A nanobody against a plant 4a-hydroxytetrahydrobiopterin dehydratase

The target was 4a-hydroxytetrahydrobiopterin dehydratase from a flowering plant (Mesangiospermae). Its binding site brought together the N-terminal segment, a central helix, and a later helix with the loop that follows it.

Target sequence: MDDLLTKKCVPCNSKDLRPMTEEAASKLIPKVDGWSLVNEGGTLKLKRSWKVKSFTKGLELFQLVSDIAESEGHHPDLHLVGWNNVTIEIWTHAVGGLTENDFILAAKMNVLDLQHLLRKKKDG

Starting nanobody sequence: EVQLVESGGGLVQPGRSLTLSCAASGFTISNDIGGWYRQAPGKQRELVAAIWRSSTRYADSVKGRFTISRDNAKNSIYLQMNSLRPEDTALYYCAADDSREGKSYWGQGTQVTVSS

The two are predicted to dock like this:
């Protein structure tokens, strides 16, 4: 079993880079807790949302994500809407879909300690 | 030669503590991703704890009992294991990134056995 955390993203300019099938992507989803596999207009993406404590806490979340993304050389889409709703989408623009790079980035993002930025999810 | 070397494993009774160390030689551990993994007989290797700069993440089974840390001055990553249980018995591996090369390296593992 390979662990995504020990892998490095490869440059997106490789001619051999191909988007994953939905079946292949589904096998990797269990390795990236909290991320959903979505199909938007034929494009497979990893998607995850958070509700942050404030607009500025959303920007802090983005800074932490930015640091990982720059270290990997692979970058997600960052959305902050309605002042406290953060959505991050990870996909490989060069191929119009998902590659292993997207899962590597998601796994590394899961190491981030975000709890102090987030509004509590309460059912009571 | 480039390598990571784990140490600190052993046989201990339930409820006791161990500290695992992972020292890098031939390269400098980055402040980016690092981690401890374990593999019990007949099971797949699993993440125990990960560290990225000041952020840490733990497997649910070890939260509150284990603590990962990194000491750049000693070029090492540590795993403090408290309140050990028989189910923690496994071969423990560390993995760390080279600060210059963007490569990840694995150690050879250190055995932890928790038994009466």
């Amino acid at each position: 079993m390979d662990d995504l955390l020990t892998k490095k993203c490869v440059p997106c300019n490789s001619k051999d880079l191909r988007p994953m099938t939905e079946e292949a992507a589904s096998k990797l989803i269990p390795k990236v807790d909290g991320w959903s596999l979505v199909n938007e207009g034929g494009t497979l993406k990893l998607k995850r949302s958070w509700k942050v404590k404030s607009f500025t806490k959303g920007l802090e979340l983005f800074q932490l994500v930015s640091d990982i993304a720059e270290s990997e050389g692979h970058h997600p889409d960052l959305h902050l809407v309605g002042w406290n709703n953060v959505t991050i989408e990870i996909w490989t623009h060069a191929v119009g879909g998902l590659t292993e790079n997207d899962f590597i980035l998601a796994a590394k993002m899961n190491v981030l300690d975000l709890q102090h930025l987030l509004r509590k999810k309460k059912d009571g | 030669e480039v390598q990571l070397v784990e140490s600190g494993g052993g046989l201990v009774q339930p409820g006791r503590s161990l500290t695992l160390s992972c020292a890098a030689s031939g390269f400098t551990i980055s402040n980016d991703i690092g981690g401890w993994y374990r593999q019990a007989p007949g099971k797949q290797r699993e993440l125990v704890a990960a560290i990225w700069r000041s952020s840490t993440r733990y497997a649910d089974s070890v939260k509150g009992r284990f603590t990962i840390s990194r000491d750049n001055a000693k070029n090492s990553i540590y795993l403090q294991m408290n309140s050990l249980r028989p189910e923690d018995t496994a071969l423990y591996y560390c993995a760390a990134d080279d600060s210059r090369e963007g490569k990840s390296y694995w150690g050879q593992g250190t055995q932890v056995t928790v038994s009466s």

Every structure and outcome described here was predicted by computation, and none was measured. Residues are numbered sequentially along each chain, not by an antibody scheme.

In the starting model, the binder's framework residues Y37, R45, L47 and W106 lay against the target's N-terminal segment, as did S104 of CDR3. I33 of CDR1 touched target L5, K108 and V111, while CDR2 spanned target D67, I68 and N110 to D113. Each round made substitutions in the template, the best design up to that point, and was judged against it.

In round 1, G102N in CDR3 was predicted to strengthen binding greatly. The glycine had only grazed target K8, whereas the asparagine rested against it and formed a hydrogen bond to the backbone of target C9. Elsewhere, binder D97 gained a salt bridge to target K108, binder W52 reached target L64, and a few contacts lapsed. An amide is well suited to an exposed loop backbone, which probably contributed to the gain. This design became the template.

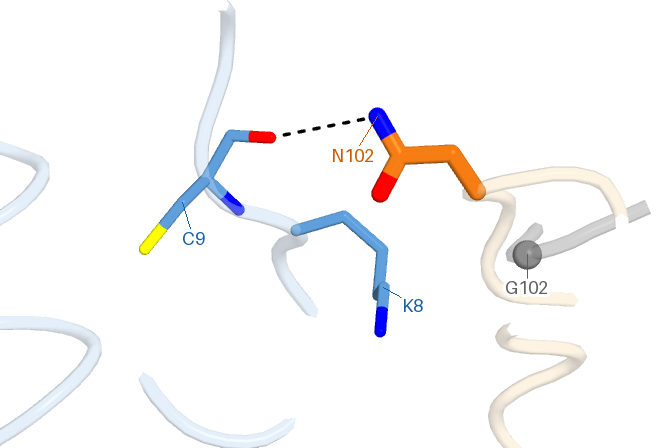
G102N beside target K8 and C9, with the old side chain in gray, the new one in orange and target residues in blue. Here and below, any dashes link polar atoms that lie close in one sampled model; only those that persist from model to model count as bonds in the text.

Round 2 introduced W52F+S99N, which strengthened predicted binding. In CDR2, phenylalanine kept the tryptophan's contacts with target D67, I68 and L112, giving up only L64. In CDR3, N99 retained the serine's hydrogen bond to target K8 and added one to target S71. Either the smaller ring or the extra bond could have helped, and both substitutions were carried forward.

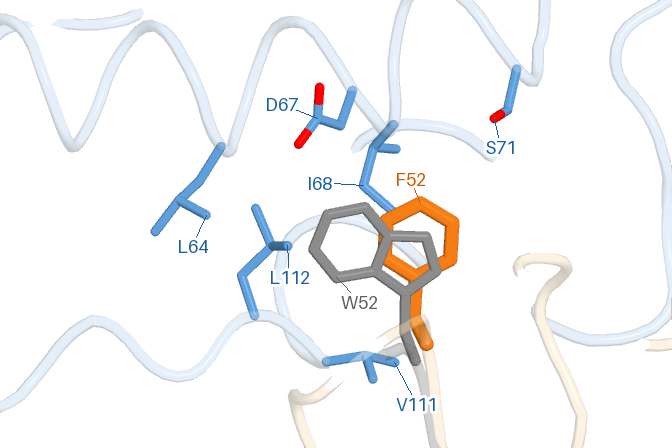
W52F among target L64, D67, I68 and L112.

I33L+R53H, in round 3, was predicted to weaken binding. L33 still met target K108 and V111 and also reached L5. H53 stayed against target D67 but lost the arginine's salt bridge. Histidine is shorter and usually uncharged, so the missing ion pair was a plausible cause, although the leucine may have shared responsibility. The template was unchanged.

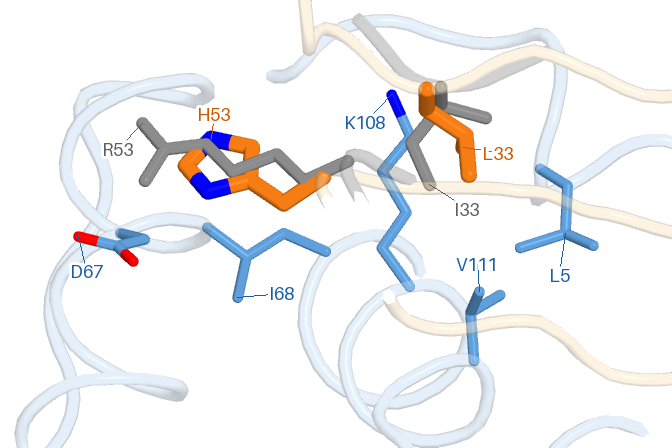
I33L+R53H with target L5, D67, K108 and V111.

With F52N in round 4, predicted binding weakened sharply. The phenylalanine had covered target D67, I68 and L112, and without it the nanobody could not be placed reliably. A small polar amide was presumably a poor replacement for a ring lying over two hydrophobic side chains.

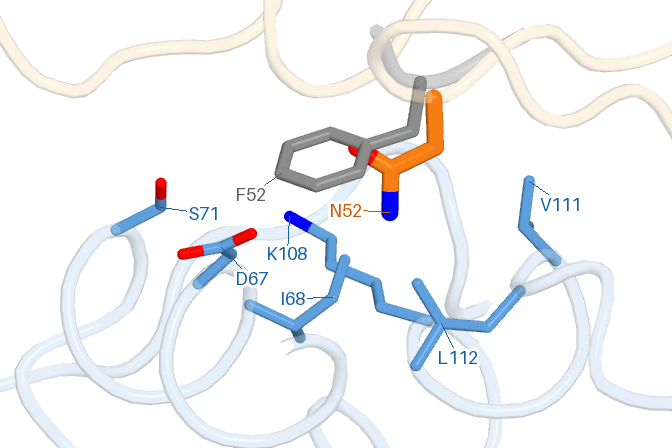
F52N, overlaid on the template's pose, near target D67, I68 and L112.

Round 5 combined F52I+S104A and was predicted to weaken binding greatly. I52 touched target I68 and V111 but no longer D67 or L112. A104, lacking a hydroxyl, lost the serine's hydrogen bond to the backbone of target T6 and most of its contact with that residue. New contacts between binder Y37 and target D2 evidently did not compensate, and the cost could not be divided between the two substitutions.

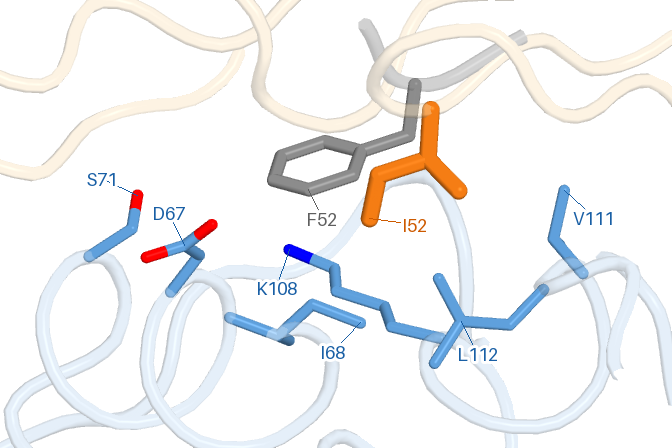
F52I facing target D67, I68, V111 and L112.

In round 6, F52W+S104Q weakened modelled binding by a wide margin. The restored tryptophan regained target L64, while Q104 bonded to the backbone of target L5 instead of T6. Nearby, binder N102 lost its hold on target K8 and C9. The longer glutamine may have displaced CDR3, though this pair alone could not establish that.

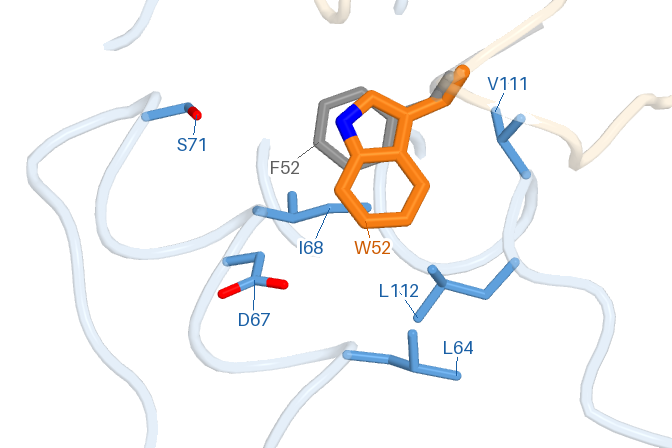
F52W alongside target L64, D67, I68 and L112.

F52R, the sole substitution of round 7, was predicted to weaken binding markedly. The arginine formed a salt bridge to target D67 and kept contact with I68, but let go of L112. Its neighbor, binder R53, stopped packing against D67, and binder D32 came near the like-charged target E72 as binder D97 moved away. The new ion pair appeared to be worth less than the ring's nonpolar coverage.

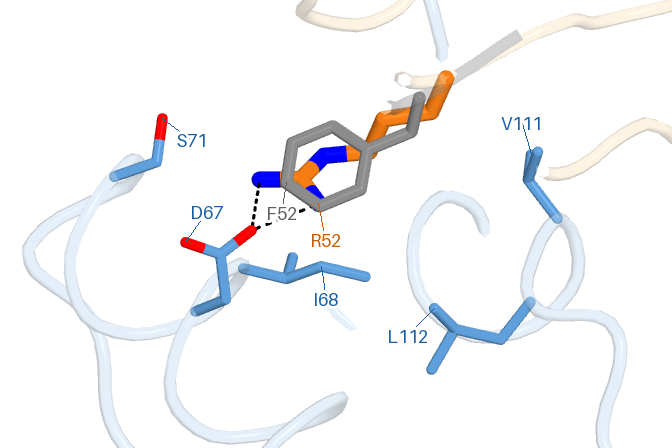
F52R next to target D67, I68 and L112.

Round 8 brought N99T+N102W, and predicted binding became much weaker. The two asparagines had supplied hydrogen bonds to target K8, S71 and the C9 backbone. The variant gave no dependable arrangement of the complex, so its contacts were unknown. Lost amide bonds or the bulk of tryptophan were both possible reasons.

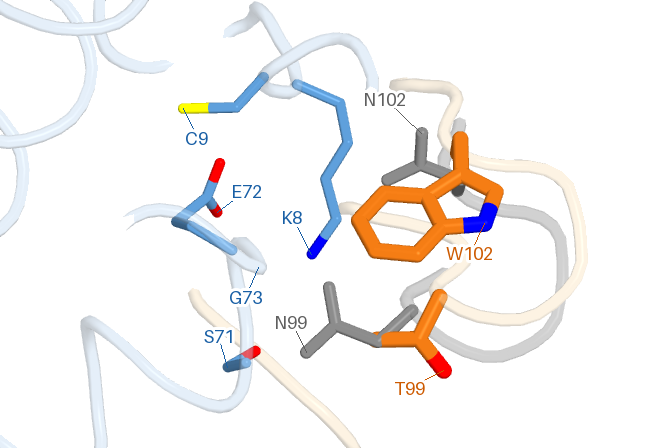
N99T+N102W near target K8, C9, S71 and E72.

In round 9, S104T was predicted to weaken binding severely. The serine had nestled against target T6 and bonded to its backbone, but with threonine the position of the whole binder became uncertain. Since threonine keeps the hydroxyl and adds only a methyl group, the result suggested little room for a branch so close to the target's main chain.

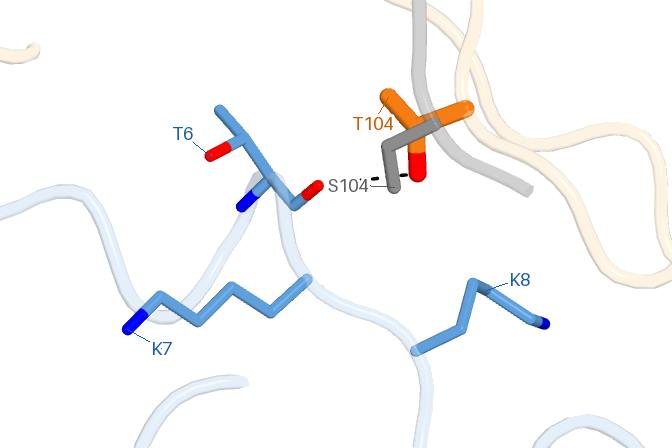
S104T beside target T6, K7 and K8.

The pair N99E+S104T in round 10 also greatly weakened predicted binding. No reliable complex emerged to show what became of the bonds to target K8, S71 and T6. S104T had been enough to do this alone, so little could be concluded about the glutamate except that it offered no rescue.

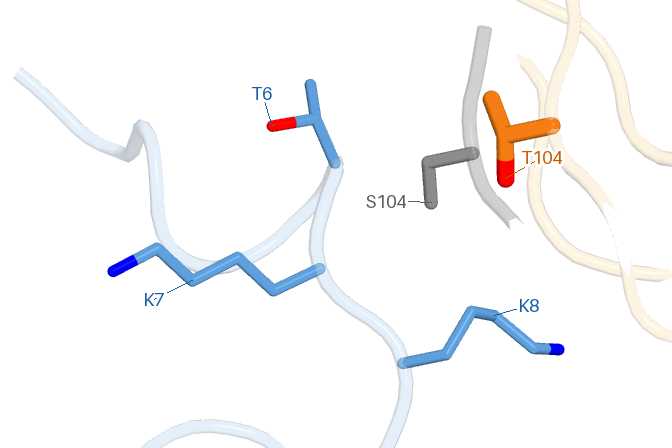
S104T from the paired variant, with target T6, K7 and K8.

Round 11 tested F52L, which was predicted to weaken binding. Leucine held on to target I68 and L112 and picked up V111, but lost D67, while binder M-free CDR1 residue I33 traded target V111 for L5. The penalty was milder than with asparagine or arginine, consistent with a patch that preferred nonpolar side chains and was best covered by a flat ring.

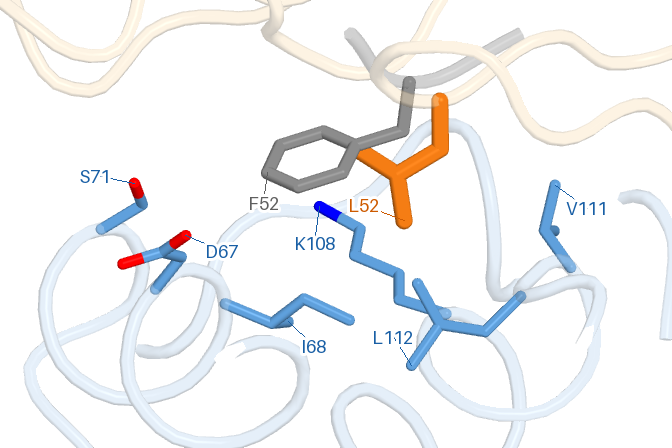
F52L among target D67, I68, V111 and L112.

S104Q by itself, in round 12, weakened computed binding substantially. The glutamine lay against target T6 and K8, but its hydrogen bond again went to the backbone of L5 rather than T6. It could therefore have accounted for round 6 without the tryptophan. Together with S104T, it suggested that the serine's small size and bonding geometry mattered more than added contact.

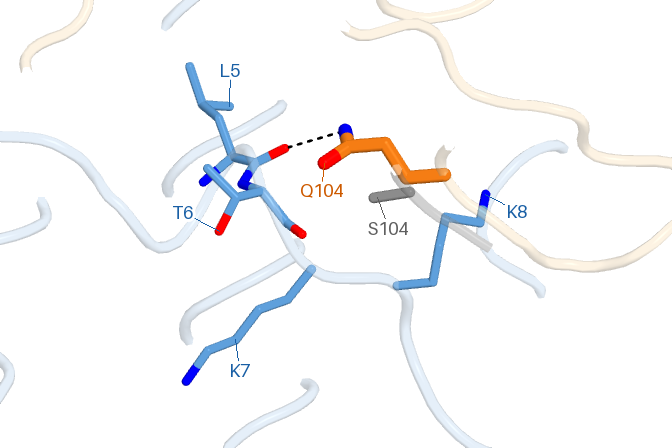
S104Q along target L5, T6, K7 and K8.

In round 13, F52V was predicted to weaken binding. The short valine reached only target V111, abandoning D67, I68 and L112. Binder N102 also lost its bond to target C9, although binder R57 gained a salt bridge to target D33. Like leucine, valine cost less than the polar replacements, perhaps because it kept the position hydrophobic. The round 2 design remained the template.

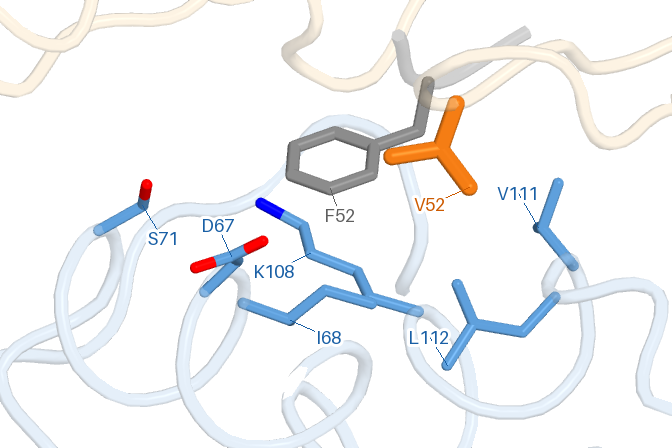
F52V opposite target D67, I68, V111 and L112.

Round 14 made the substitutions I33M+I51M, which were predicted to strengthen binding. M33 lay against target K108 and V111 just as the isoleucine had, and position 51 scarcely reached V111 before or after. The contacts thus did not explain the gain. Flexible methionine may have fitted better at 33, or M51 may have acted within the nanobody. Both entered the template.

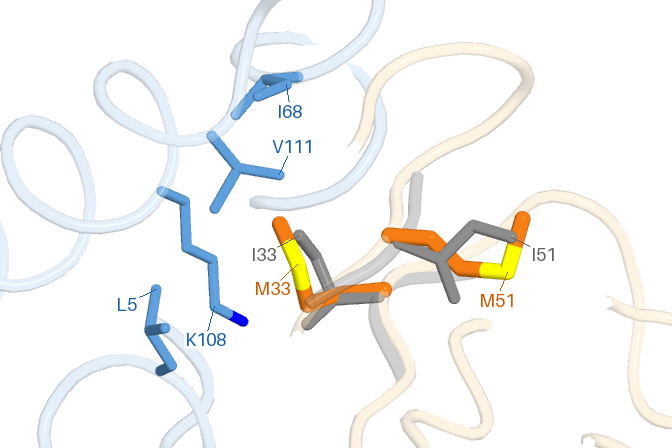
I33M+I51M with target L5, I68, K108 and V111.

With N99Y+K103Y in round 15, modelled binding weakened greatly. Y99 lost the asparagine's hydrogen bond to target K8 and only brushed S71, and binder N102 no longer rested on K8. Position 103 stayed marginal to the interface with either side chain. The contacts pointed toward position 99, but neither tyrosine was tested alone.

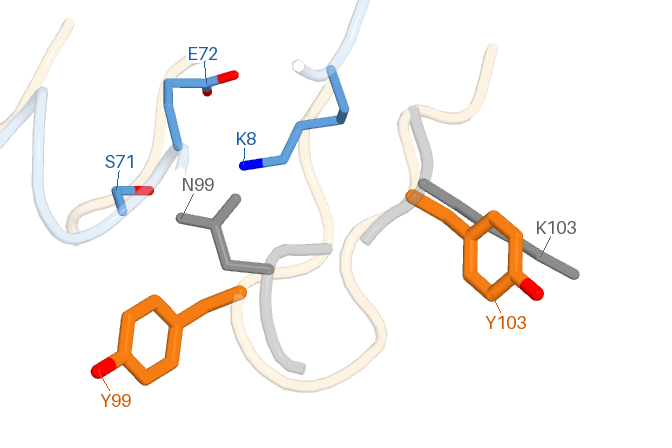
N99Y+K103Y near target K8, S71 and E72.

A50G+T56R, both in CDR2, made up round 16 and was predicted to weaken binding considerably. Removing the alanine's methyl group nearly erased its contact with target V111, and R56 made only glancing approaches to V111 and D113. Lost packing, a looser backbone at the glycine or the large new cation could each have contributed.

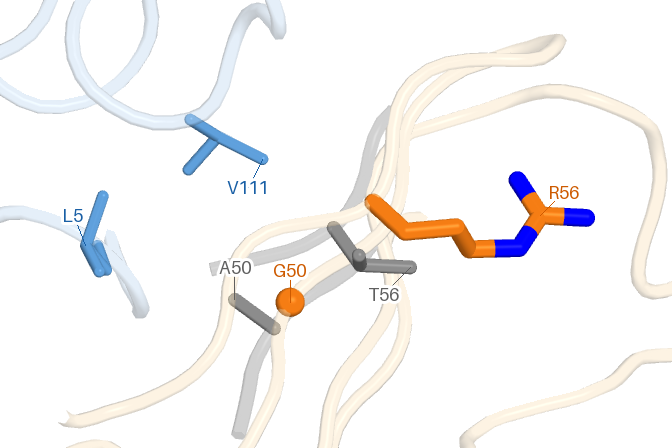
A50G+T56R beside target L5 and V111.

In round 17, M33E+F52R sharply weakened predicted binding. In the template, M33 met target K108 and V111 and F52 met D67 and I68, whereas the variant could not be positioned with any certainty. Two charges probably suited this partly hydrophobic surface poorly. F52R had been very costly alone, however, so the glutamate's own effect remained unknown.

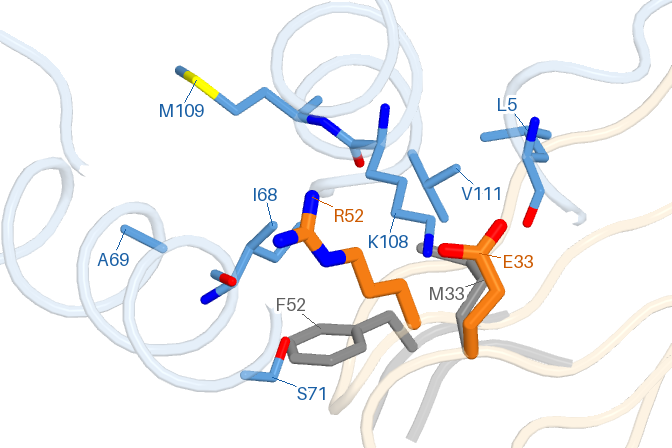
M33E+F52R, overlaid on the template's pose, with target I68, K108 and V111.

Round 18 paired R53K+K103N and was predicted to weaken binding. K53 preserved both the packing and the salt bridge with target D67, and N103 remained at the fringe of target K8. These contacts gave no explanation, though lysine cannot reproduce the paired hydrogen bonds that arginine can offer a carboxylate. Neither substitution was kept.

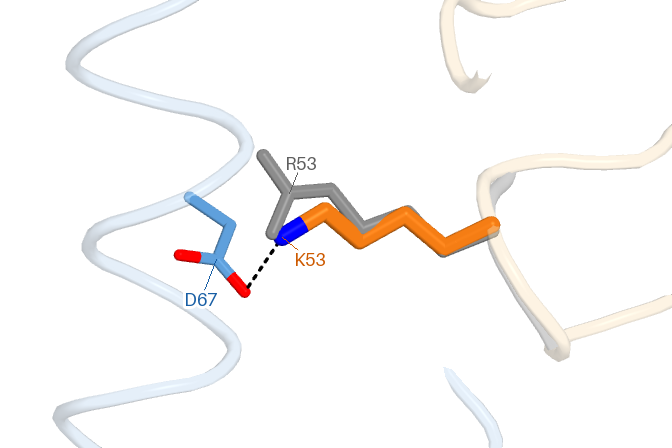
R53K facing target D67.

The best design overall was that of round 14, carrying I33M+I51M+W52F+S99N+G102N. It was predicted to bind far more strongly than the starting nanobody, and its interface was modelled with confidence.

Final nanobody sequence: EVQLVESGGGLVQPGRSLTLSCAASGFTISNDMGGWYRQAPGKQRELVAAMFRSSTRYADSVKGRFTISRDNAKNSIYLQMNSLRPEDTALYYCAADDNRENKSYWGQGTQVTVSS

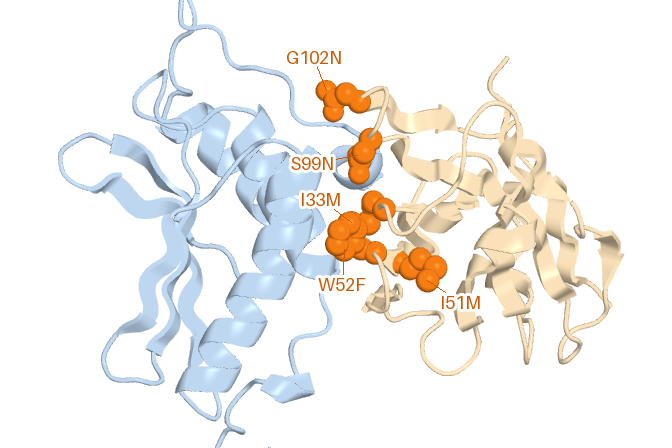
The whole final complex, with the target in pale blue, the binder in pale orange and the side chains that differ from the start as orange spheres.

Along the target's N-terminal segment, the predictions favored compact polar side chains in CDR3. Binder N102, bonded to the backbone of target C9, was the one improvement traced to a single substitution. Binder S104 held the backbone of target T6 and tolerated neither threonine nor glutamine, while binder N99 linked target K8 and S71. Variants with large aromatics at 99 or 102 fared badly, though each carried a second change.

Across the helices, the predictions favored nonpolar cover with an ion pair beside it. That meant phenylalanine at binder position 52 over target D67 and I68, methionine at 33 (introduced together with M51) against target K108 and V111, alanine at 50 on V111, and arginine at 53 paired with D67. The framework contacts with target M1, L5 and T6 persisted but were never varied. The clearest things to avoid were a polar or charged residue at 52, to a lesser degree an aliphatic one, and a side chain larger than serine at 104.